# Fitting a minibinder to a DUF2262 protein

A tryptophan on a helix rich in aromatic residues marks this site on a DUF2262 domain-containing protein from Bacteroidota. Every structure described here, like every gain, loss or tie, is a computational estimate rather than a measurement.

Target sequence: MNKEQKRTYNLGYINGWLANMARINDKTNYGYDFGLHFIDKENRTLNEILDKMFENICESYELKEIEAPKELVTKTLIENWVYEFQSNSQTTHSLKDENNNFSLSDSEWKTEWVEELVSLLFATTEPLKCYELSVKNTKGFYCCDGVDYIFENESNVYRLHLSVSD

Starting minibinder, 84 residues: MPRRPLSIFELAFDLKYELYSYAEERGAKSTAELSDEAIEEILEEIREEYRDEYEEQYGDDSFDEALEILREFGEEYLEAVRSR

Folding the sequences together gives this model.
């Protein structure tokens, strides 16, 4: 398998996994959207790519470089975006699963699950720089709550989008 | 209803979630506590429980395709991590 084919397969695994995580959260009655988007730079600058990517979303955006991106992404997935492995009685965002014979009750499984995904994500994207992107002056509905992480290497730009909407 | 609402990768990761659930029932707290033989026993239990449901909802051979993707993921994941 050549480099491009392996990247495509790994993106398939990552996006399948992100979609699975978002679908599990749908039991909370909120619409979650998790995705990793890939763009070949093809002699374009990061700003040219992001301007195109966000042209229908917002009038402008800000980038803040992330010092410890693996740790930040892992923390936000565990703490803010994946609820399935929580065993407490937080009814607003807690999953209730009276029809499932299996329910993971231990945060150790959630940590293993998230860390494996994040490890593959960073091994696949091989970023030289990572940024948190903040949208400004949205042109329409963007999402109720969301984050955008930008991973940049010499050849490619990736956008990790995590969001929830009504 | 759309005939392909989920990708084959999504279906494969449903099996990974089930793998974790079955492992927890056996008292494990991570996949590292299980031998390769125990993992294969769990995967066969998952096949017995879910294959008919997959094939009914997602088409013939969908379970076997999802399982193959999950097995290939383990190989590709290790390769990707080691090559860094």
């Amino acid at each position: 398998m050549n480099k491009e084919q392996k990247r495509t397969y790994n993106l398939g695994y990552i996006n399948g996994w992100l979609a699975n995580m978002a679908r599990i959260n749908d039991k909370t009655n909120y619409g979650y959207d998790f995705g990793l988007h890939f763009i070949d730079k093809e002699n374009r600058t990061l700003n040219e790519i992001l301007d195109k990517m966000f042209e229908n979303i917002c009038e402008s955006y800000e980038l803040k470089e992330i010092e410890a991106p693996k740790e930040l992404v892992t923390k936000t997935l565990i703490e803010n975006w994946v609820y399935e492995f929580q065993s407490n009685s937080q009814t607003t965002h807690s999953l209730k699963d009276e029809n499932n014979n299996f329910s993971l009750s231990d945060s150790e499984w959630k940590t293993e699950w998230v860390e494996e995904l994040v490890s593959l994500l960073f091994a696949t994207t091989e970023p030289l720089k990572c940024y948190e992107l903040s949208v400004k002056n949205t042109k329409g509905f963007y999402c109720c709550d969301g984050v955008d992480y930008i991973f940049e290497n010499e050849s490619n730009v990736y956008r990790l989008h995590l969001s929830v909407s009504d | 209803m759309p005939r392909r609402p989920l990708s084959i990768f999504e279906l494969a990761f449903d099996l990974k979630y089930e793998l974790y659930s079955y492992a927890e029932e056996r008292g494990a707290k991570s996949t590292a506590e299980l031998s390769d033989e125990a993992i294969e026993e769990i995967l066969e239990e998952i096949r017995e429980e879910y294959r008919d449901e997959y094939e009914e909802q997602y088409g013939d051979d969908s379970f076997d395709e999802a399982l193959e993707i999950l097995r290939e993921f383990g190989e590709e994941y290790l390769e990707a991590v080691r090559s860094r």

At the start, the binder's first helix lays Phe13 and Lys16 against that tryptophan, target Trp17, and Phe73 joins them from the third helix. Each design is compared with the baseline, the best design so far.

## 1. Y77W

What happens when the binder's Tyr77, in helix 3, becomes tryptophan?

Result: The design is a poorer predicted binder. Tyr77 rests against target Glu116 and Ser119. The variant cannot be placed reliably, so the cause is unclear.

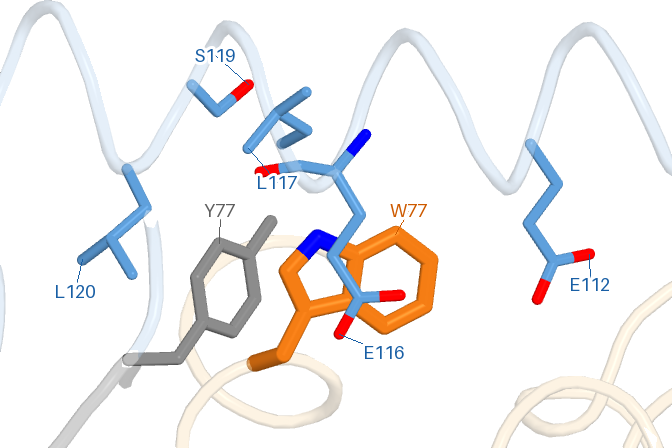
Y77W overlaid on the earlier pose near target Glu116 and Ser119, with the old side chain gray, the new one orange and target residues blue. Here and below, any dashes link polar atoms that lie close in one sampled model; the text goes by what most predictions agree on, which may be fewer bonds.

## 2. S21K

How does lysine fare in place of the binder's Ser21, in helix 1?

Result: The calculation strongly favors it, and it becomes the baseline. Serine touches target Phe102, while the longer lysine also reaches Asn100. The binder shifts, bringing its Phe13 against target Trp113 and letting its Glu24 hydrogen-bond to Trp109. The gain may owe much to this resettling.

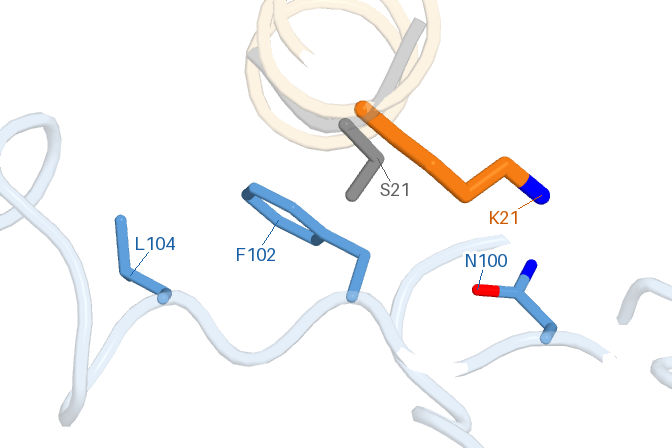
S21K beside target Asn100 and Phe102.

## 3. M1L

Does it matter if the binder begins with leucine instead of methionine?

Result: Predicted binding is about the same, and Met1 stays. Methionine only grazes target Gln90 and leucine finds no lasting partner, so little seems to be at stake.

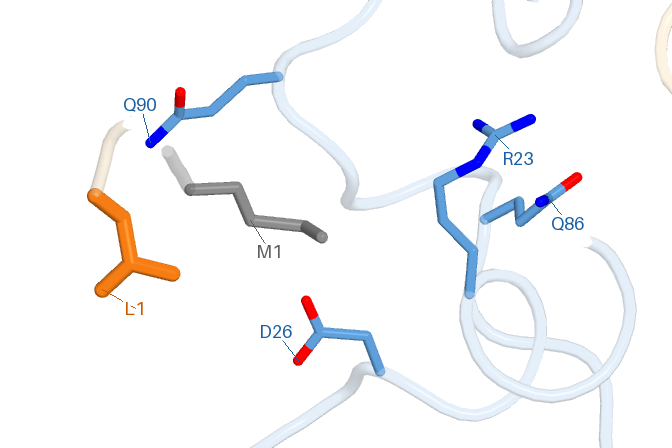
M1L near target Gln86 and Gln90.

## 4. F9W

What follows from enlarging the binder's Phe9, in helix 1, to tryptophan?

Result: The calculation disfavors it. Phenylalanine lies against target Tyr9, Gly12 and Tyr13. Tryptophan trades Tyr9 for Gly16, which the binder's Glu10 stops touching, so the larger ring may displace its neighbor.

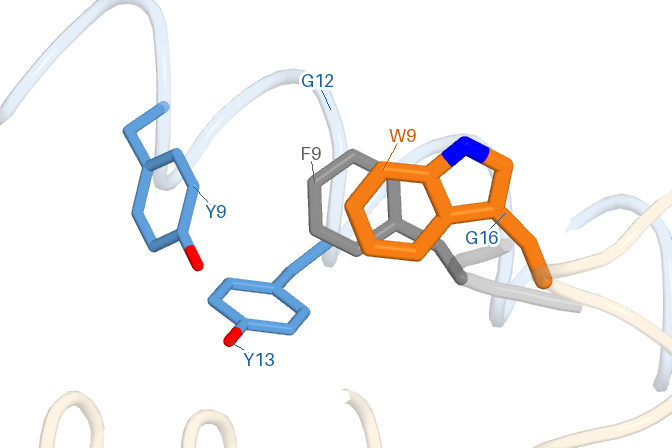
F9W among target Tyr9, Gly12, Tyr13 and Gly16.

## 5. K21N and A28L

What if the binder's Lys21 becomes asparagine and its loop residue Ala28 becomes leucine?

Result: This is a far poorer predicted binder. In the baseline, Lys21 meets target Asn100 and Phe102, and Ala28 meets Trp109. No dependable arrangement emerges for the variant, and either lost reach or added bulk could be responsible.

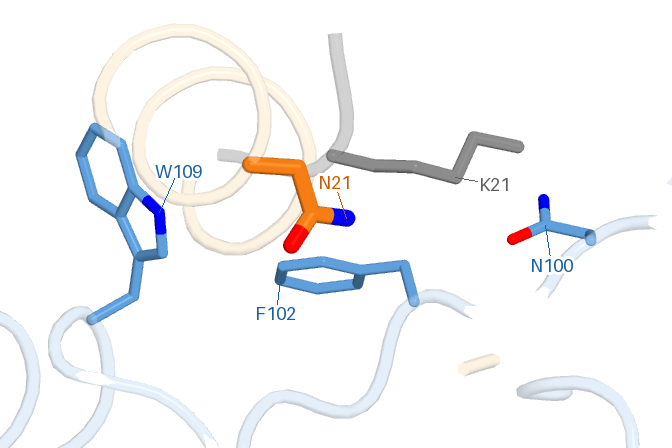
K21N overlaid on the earlier pose near target Asn100 and Phe102.

## 6. Y20K

How does lysine compare with the binder's Tyr20, in helix 1?

Result: It is heavily disfavored by the calculation. Tyrosine nestles among target Phe102, Leu104, Trp109, Glu112 and Trp113. Lysine's placement is uncertain, but a thin, charged chain probably suits this largely hydrophobic patch poorly.

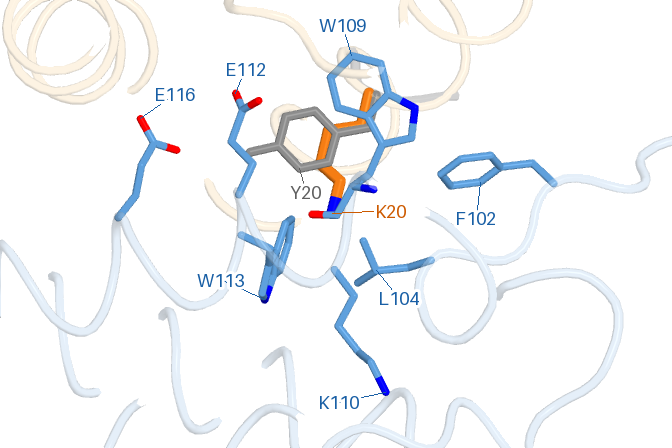
Y20K overlaid on the earlier pose among target Leu104, Trp109 and Trp113.

## 7. Y77W

What does tryptophan at binder position 77 do now that Lys21 is present?

Result: It gives a better predicted binder and is kept. Tyrosine touches target Ser119, whereas tryptophan only brushes Glu116, which hardly explains the gain. Elsewhere, binder Phe73 gains a backbone hydrogen bond with target Tyr13. Only S21K separates this design from design 1, so the effect appears to depend on context.

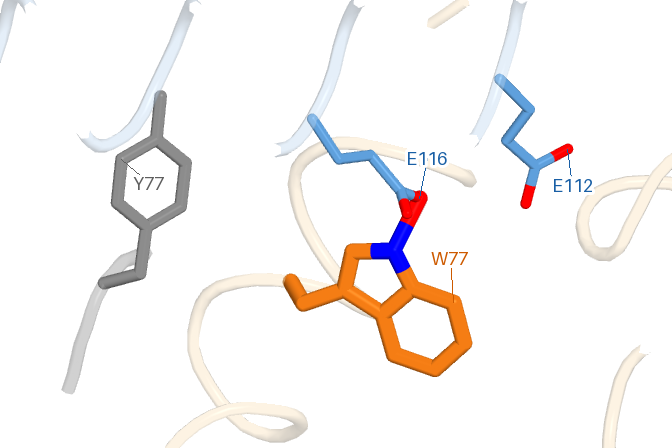
Y77W near target Glu112 and Glu116, with the old binder overlaid on the new pose.

## 8. Y54S

What comes of shrinking the binder's Tyr54, in helix 2, to serine?

Result: The design is a much poorer predicted binder. Neither residue keeps contact with the target, yet binder Phe73 loses its hydrogen bond with target Tyr13 and its contact with Trp17. Tyr54 may support the fold that positions the other helices.

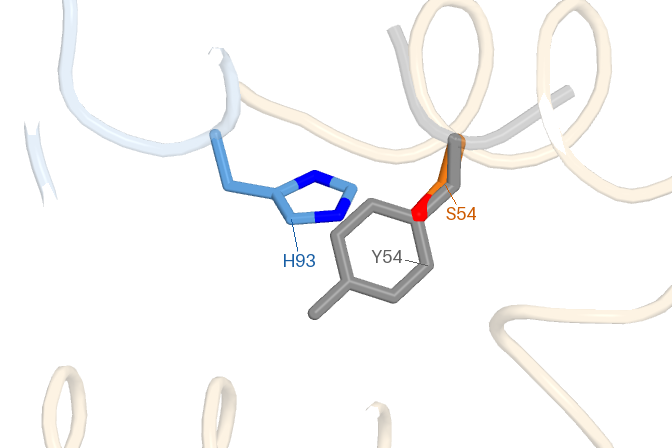
Y54S with target His93.

## 9. E10S

How does serine do in place of the binder's Glu10, in helix 1?

Result: The calculation strongly disfavors it. Glutamate covers target Gly16 and Ala19 and makes a backbone hydrogen bond with Asn20. Serine may be too short to cover these small residues, though the variant yields no trustworthy model.

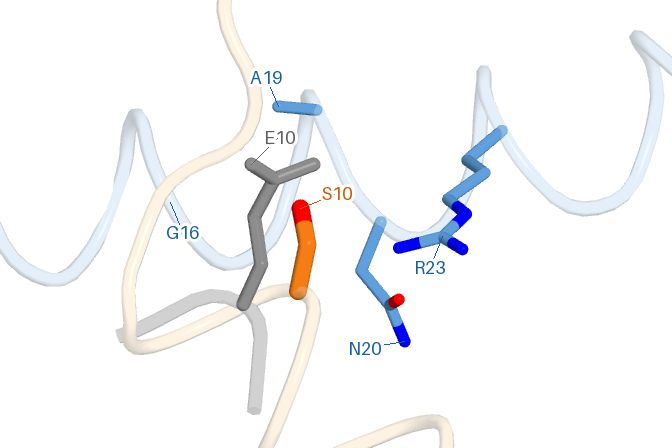
E10S near target Gly16, Ala19 and Asn20.

## 10. R3H and K16R

What if the binder takes histidine at loop position 3 and arginine at position 16 of helix 1?

Result: The pair makes a far poorer predicted binder. Position 3 has no stable target contact either way. Lys16 lies along target Trp17 and Trp113 and forms a salt bridge with Glu116, while arginine retains only Trp17. That loss is a plausible cause, but neither change is tested alone.

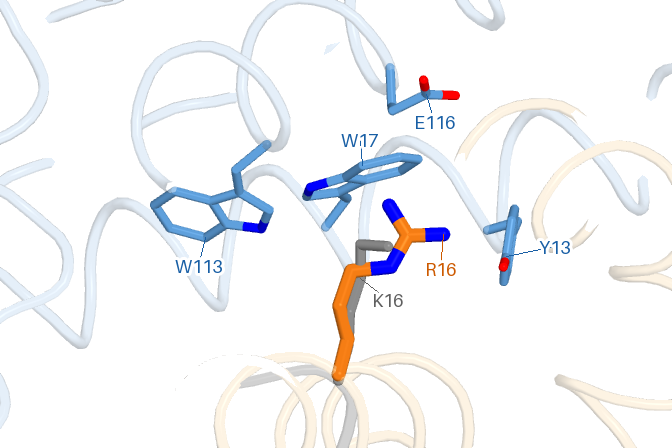
K16R beside target Trp17, Trp113 and Glu116.

## 11. F13I and Y17L

What happens when the binder's Phe13 and Tyr17, both in helix 1, become isoleucine and leucine?

Result: This is a far better predicted binder, and both changes enter the baseline. Ile13 keeps target Tyr13, Trp17 and Asn20 and adds Trp113. Leu17 gives up most of tyrosine's contacts, including a hydrogen bond to target Glu84, and sits against Phe85 and Trp113. Binder Glu72 also gains a salt bridge with target Lys6. The smaller hydrophobic side chains may let the helices seat better, though neither can be credited separately.

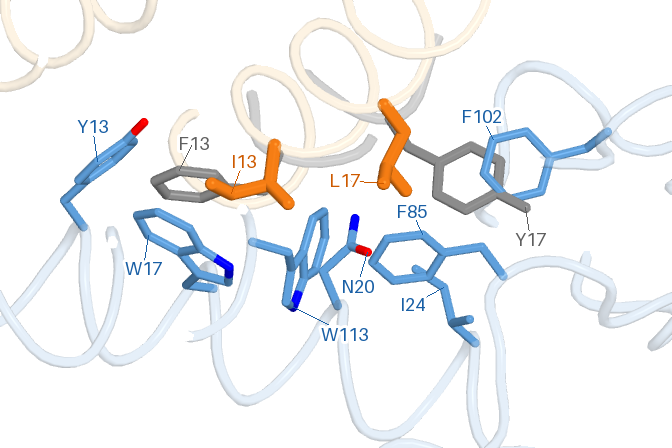
F13I and Y17L among target Tyr13, Trp17, Phe85 and Trp113.

## 12. E24L

How does leucine compare with the binder's Glu24, in helix 1?

Result: The calculation rates them about equally, so Glu24 stays. Glutamate touches target Leu104 and Trp109 and hydrogen-bonds to the Ser105 backbone, while leucine meets Phe102 instead. New hydrogen bonds, from binder Ala28 to target Trp109 and binder Trp77 to target Glu112, may offset the loss.

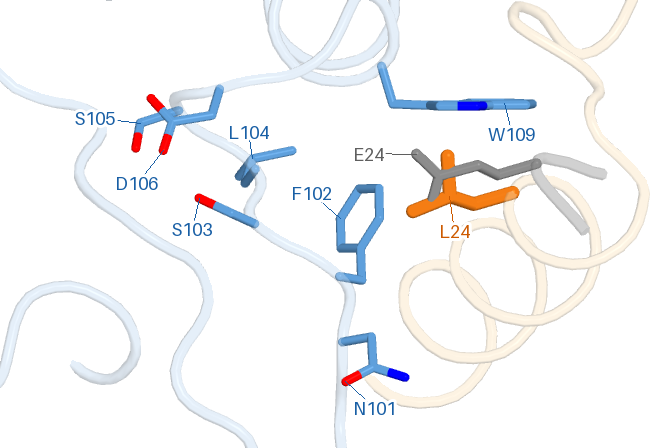
E24L near target Phe102, Leu104, Ser105 and Trp109.

## 13. S30Y

What is the effect of tyrosine at the binder's loop residue Ser30?

Result: Predicted binding is essentially unchanged, and serine is retained. Both residues merely skim target Trp109 and Glu112, so the ring seems to add no useful packing.

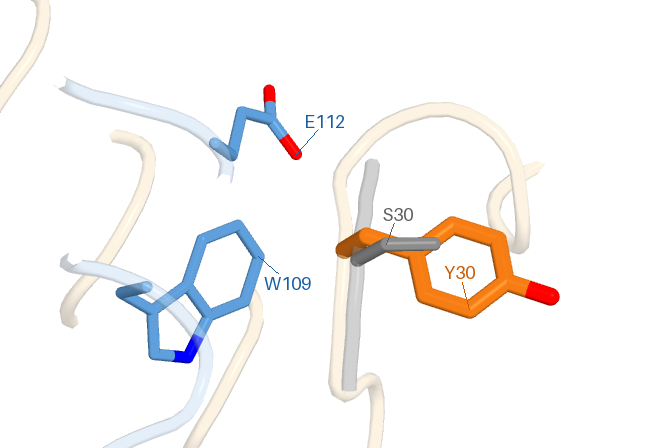
S30Y beside target Trp109 and Glu112.

## 14. Y20K and E24Q

How does the binder fare with lysine at position 20 and glutamine at 24?

Result: It is a much poorer predicted binder. Tyr20 and Glu24 both lean on target Leu104 and Trp109, and the variant finds no convincing fit. Design 6 suggests that losing the tyrosine could suffice, leaving glutamine's role unknown.

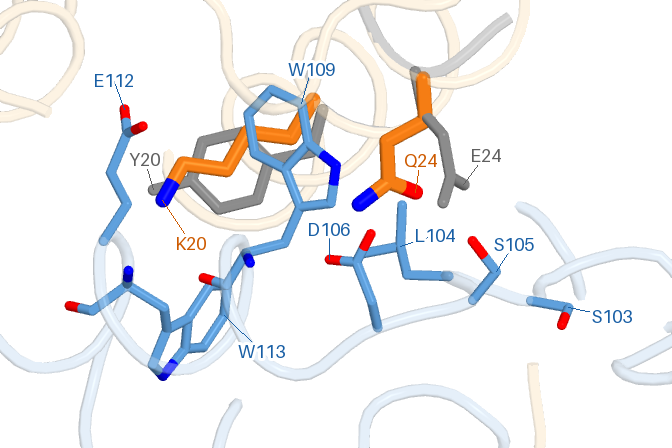
Y20K and E24Q overlaid on the earlier pose near target Leu104, Ser105 and Trp109.

## 15. R4Y and Y20R

What if the binder's loop residue Arg4 becomes tyrosine while its Tyr20 becomes arginine?

Result: The exchange is strongly disfavored by the calculation. Arg4 has no lasting target contact, whereas Tyr20 sits among target Leu104, Trp109, Glu112 and Trp113. The new geometry is unresolved, but losing that ring again seems the likelier cause.

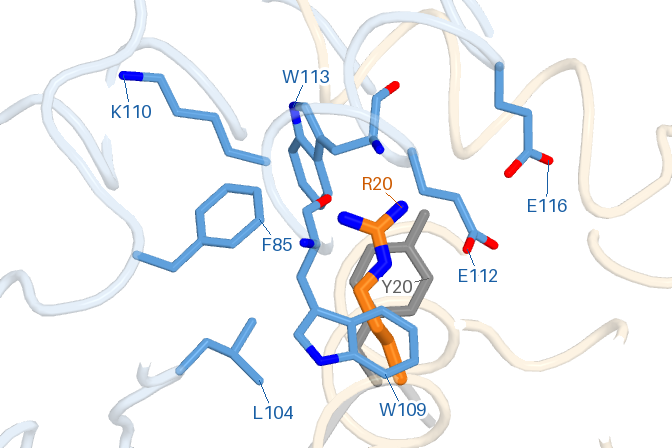
Y20R overlaid on the earlier pose among target Leu104, Trp109 and Trp113.

## 16. L17Q and Y58Q

What do glutamines do in place of the binder's Leu17 and, in helix 2, Tyr58?

Result: They produce a far poorer predicted binder. Leu17 contacts target Phe85 and Trp113, while Tyr58 scarcely reaches Thr92. A polar amide may suit those rings poorly, or the fold may need Tyr58. With both changed and no reliable model, the cause remains open.

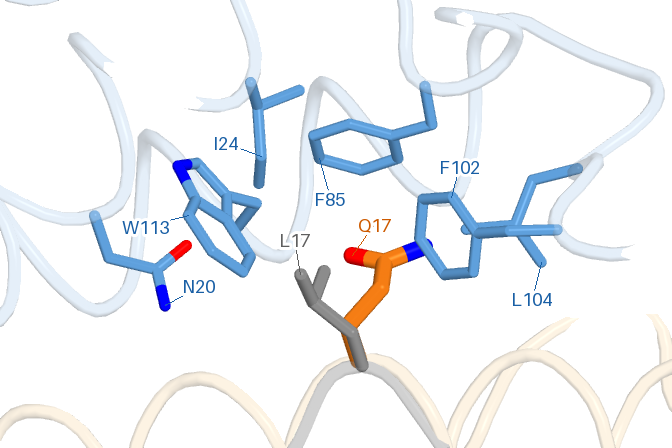
L17Q overlaid on the earlier pose near target Phe85 and Trp113.

## What this target wants

The best predicted binder is design 11, which carries F13I, Y17L, S21K and Y77W and is strongly favored over the start.

Final sequence: MPRRPLSIFELAIDLKLELYKYAEERGAKSTAELSDEAIEEILEEIREEYRDEYEEQYGDDSFDEALEILREFGEEWLEAVRSR

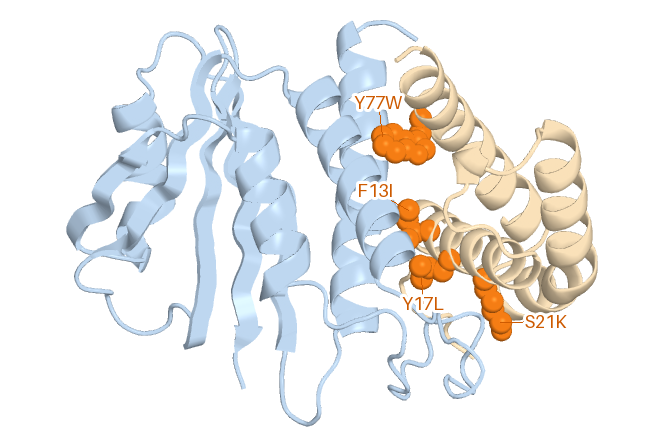
The final complex, with the target pale blue, the binder pale orange and the changed side chains as orange spheres.

The predictions favor an interface carried by the binder's first helix. They prefer phenylalanine to tryptophan at 9, compact hydrophobic residues as a pair at 13 and 17, and tyrosine at 20 against target Leu104, Trp109 and Trp113. Around these, binder Glu10 covers target Gly16 and Ala19, while binder Asp14 and Lys16 form salt bridges with target Arg23 and Glu116. Lysine is favored at 21, although it ends up near the like charge of target Lys96, so its final contacts do not explain its value.

In the third helix, binder Phe73 lies against target Tyr9, Tyr13 and Leu120, and glutamates at 72 and 76 pair with target Lys6. Tryptophan at 77 is favored only once Lys21 is present.

The calculations argue against positively charged residues at 20, serine at 10, and trimming Tyr54 despite its lack of steady target contact. Less certainly, since each comes with a second change, they also discourage arginine at 16, glutamine at 17 and asparagine at 21.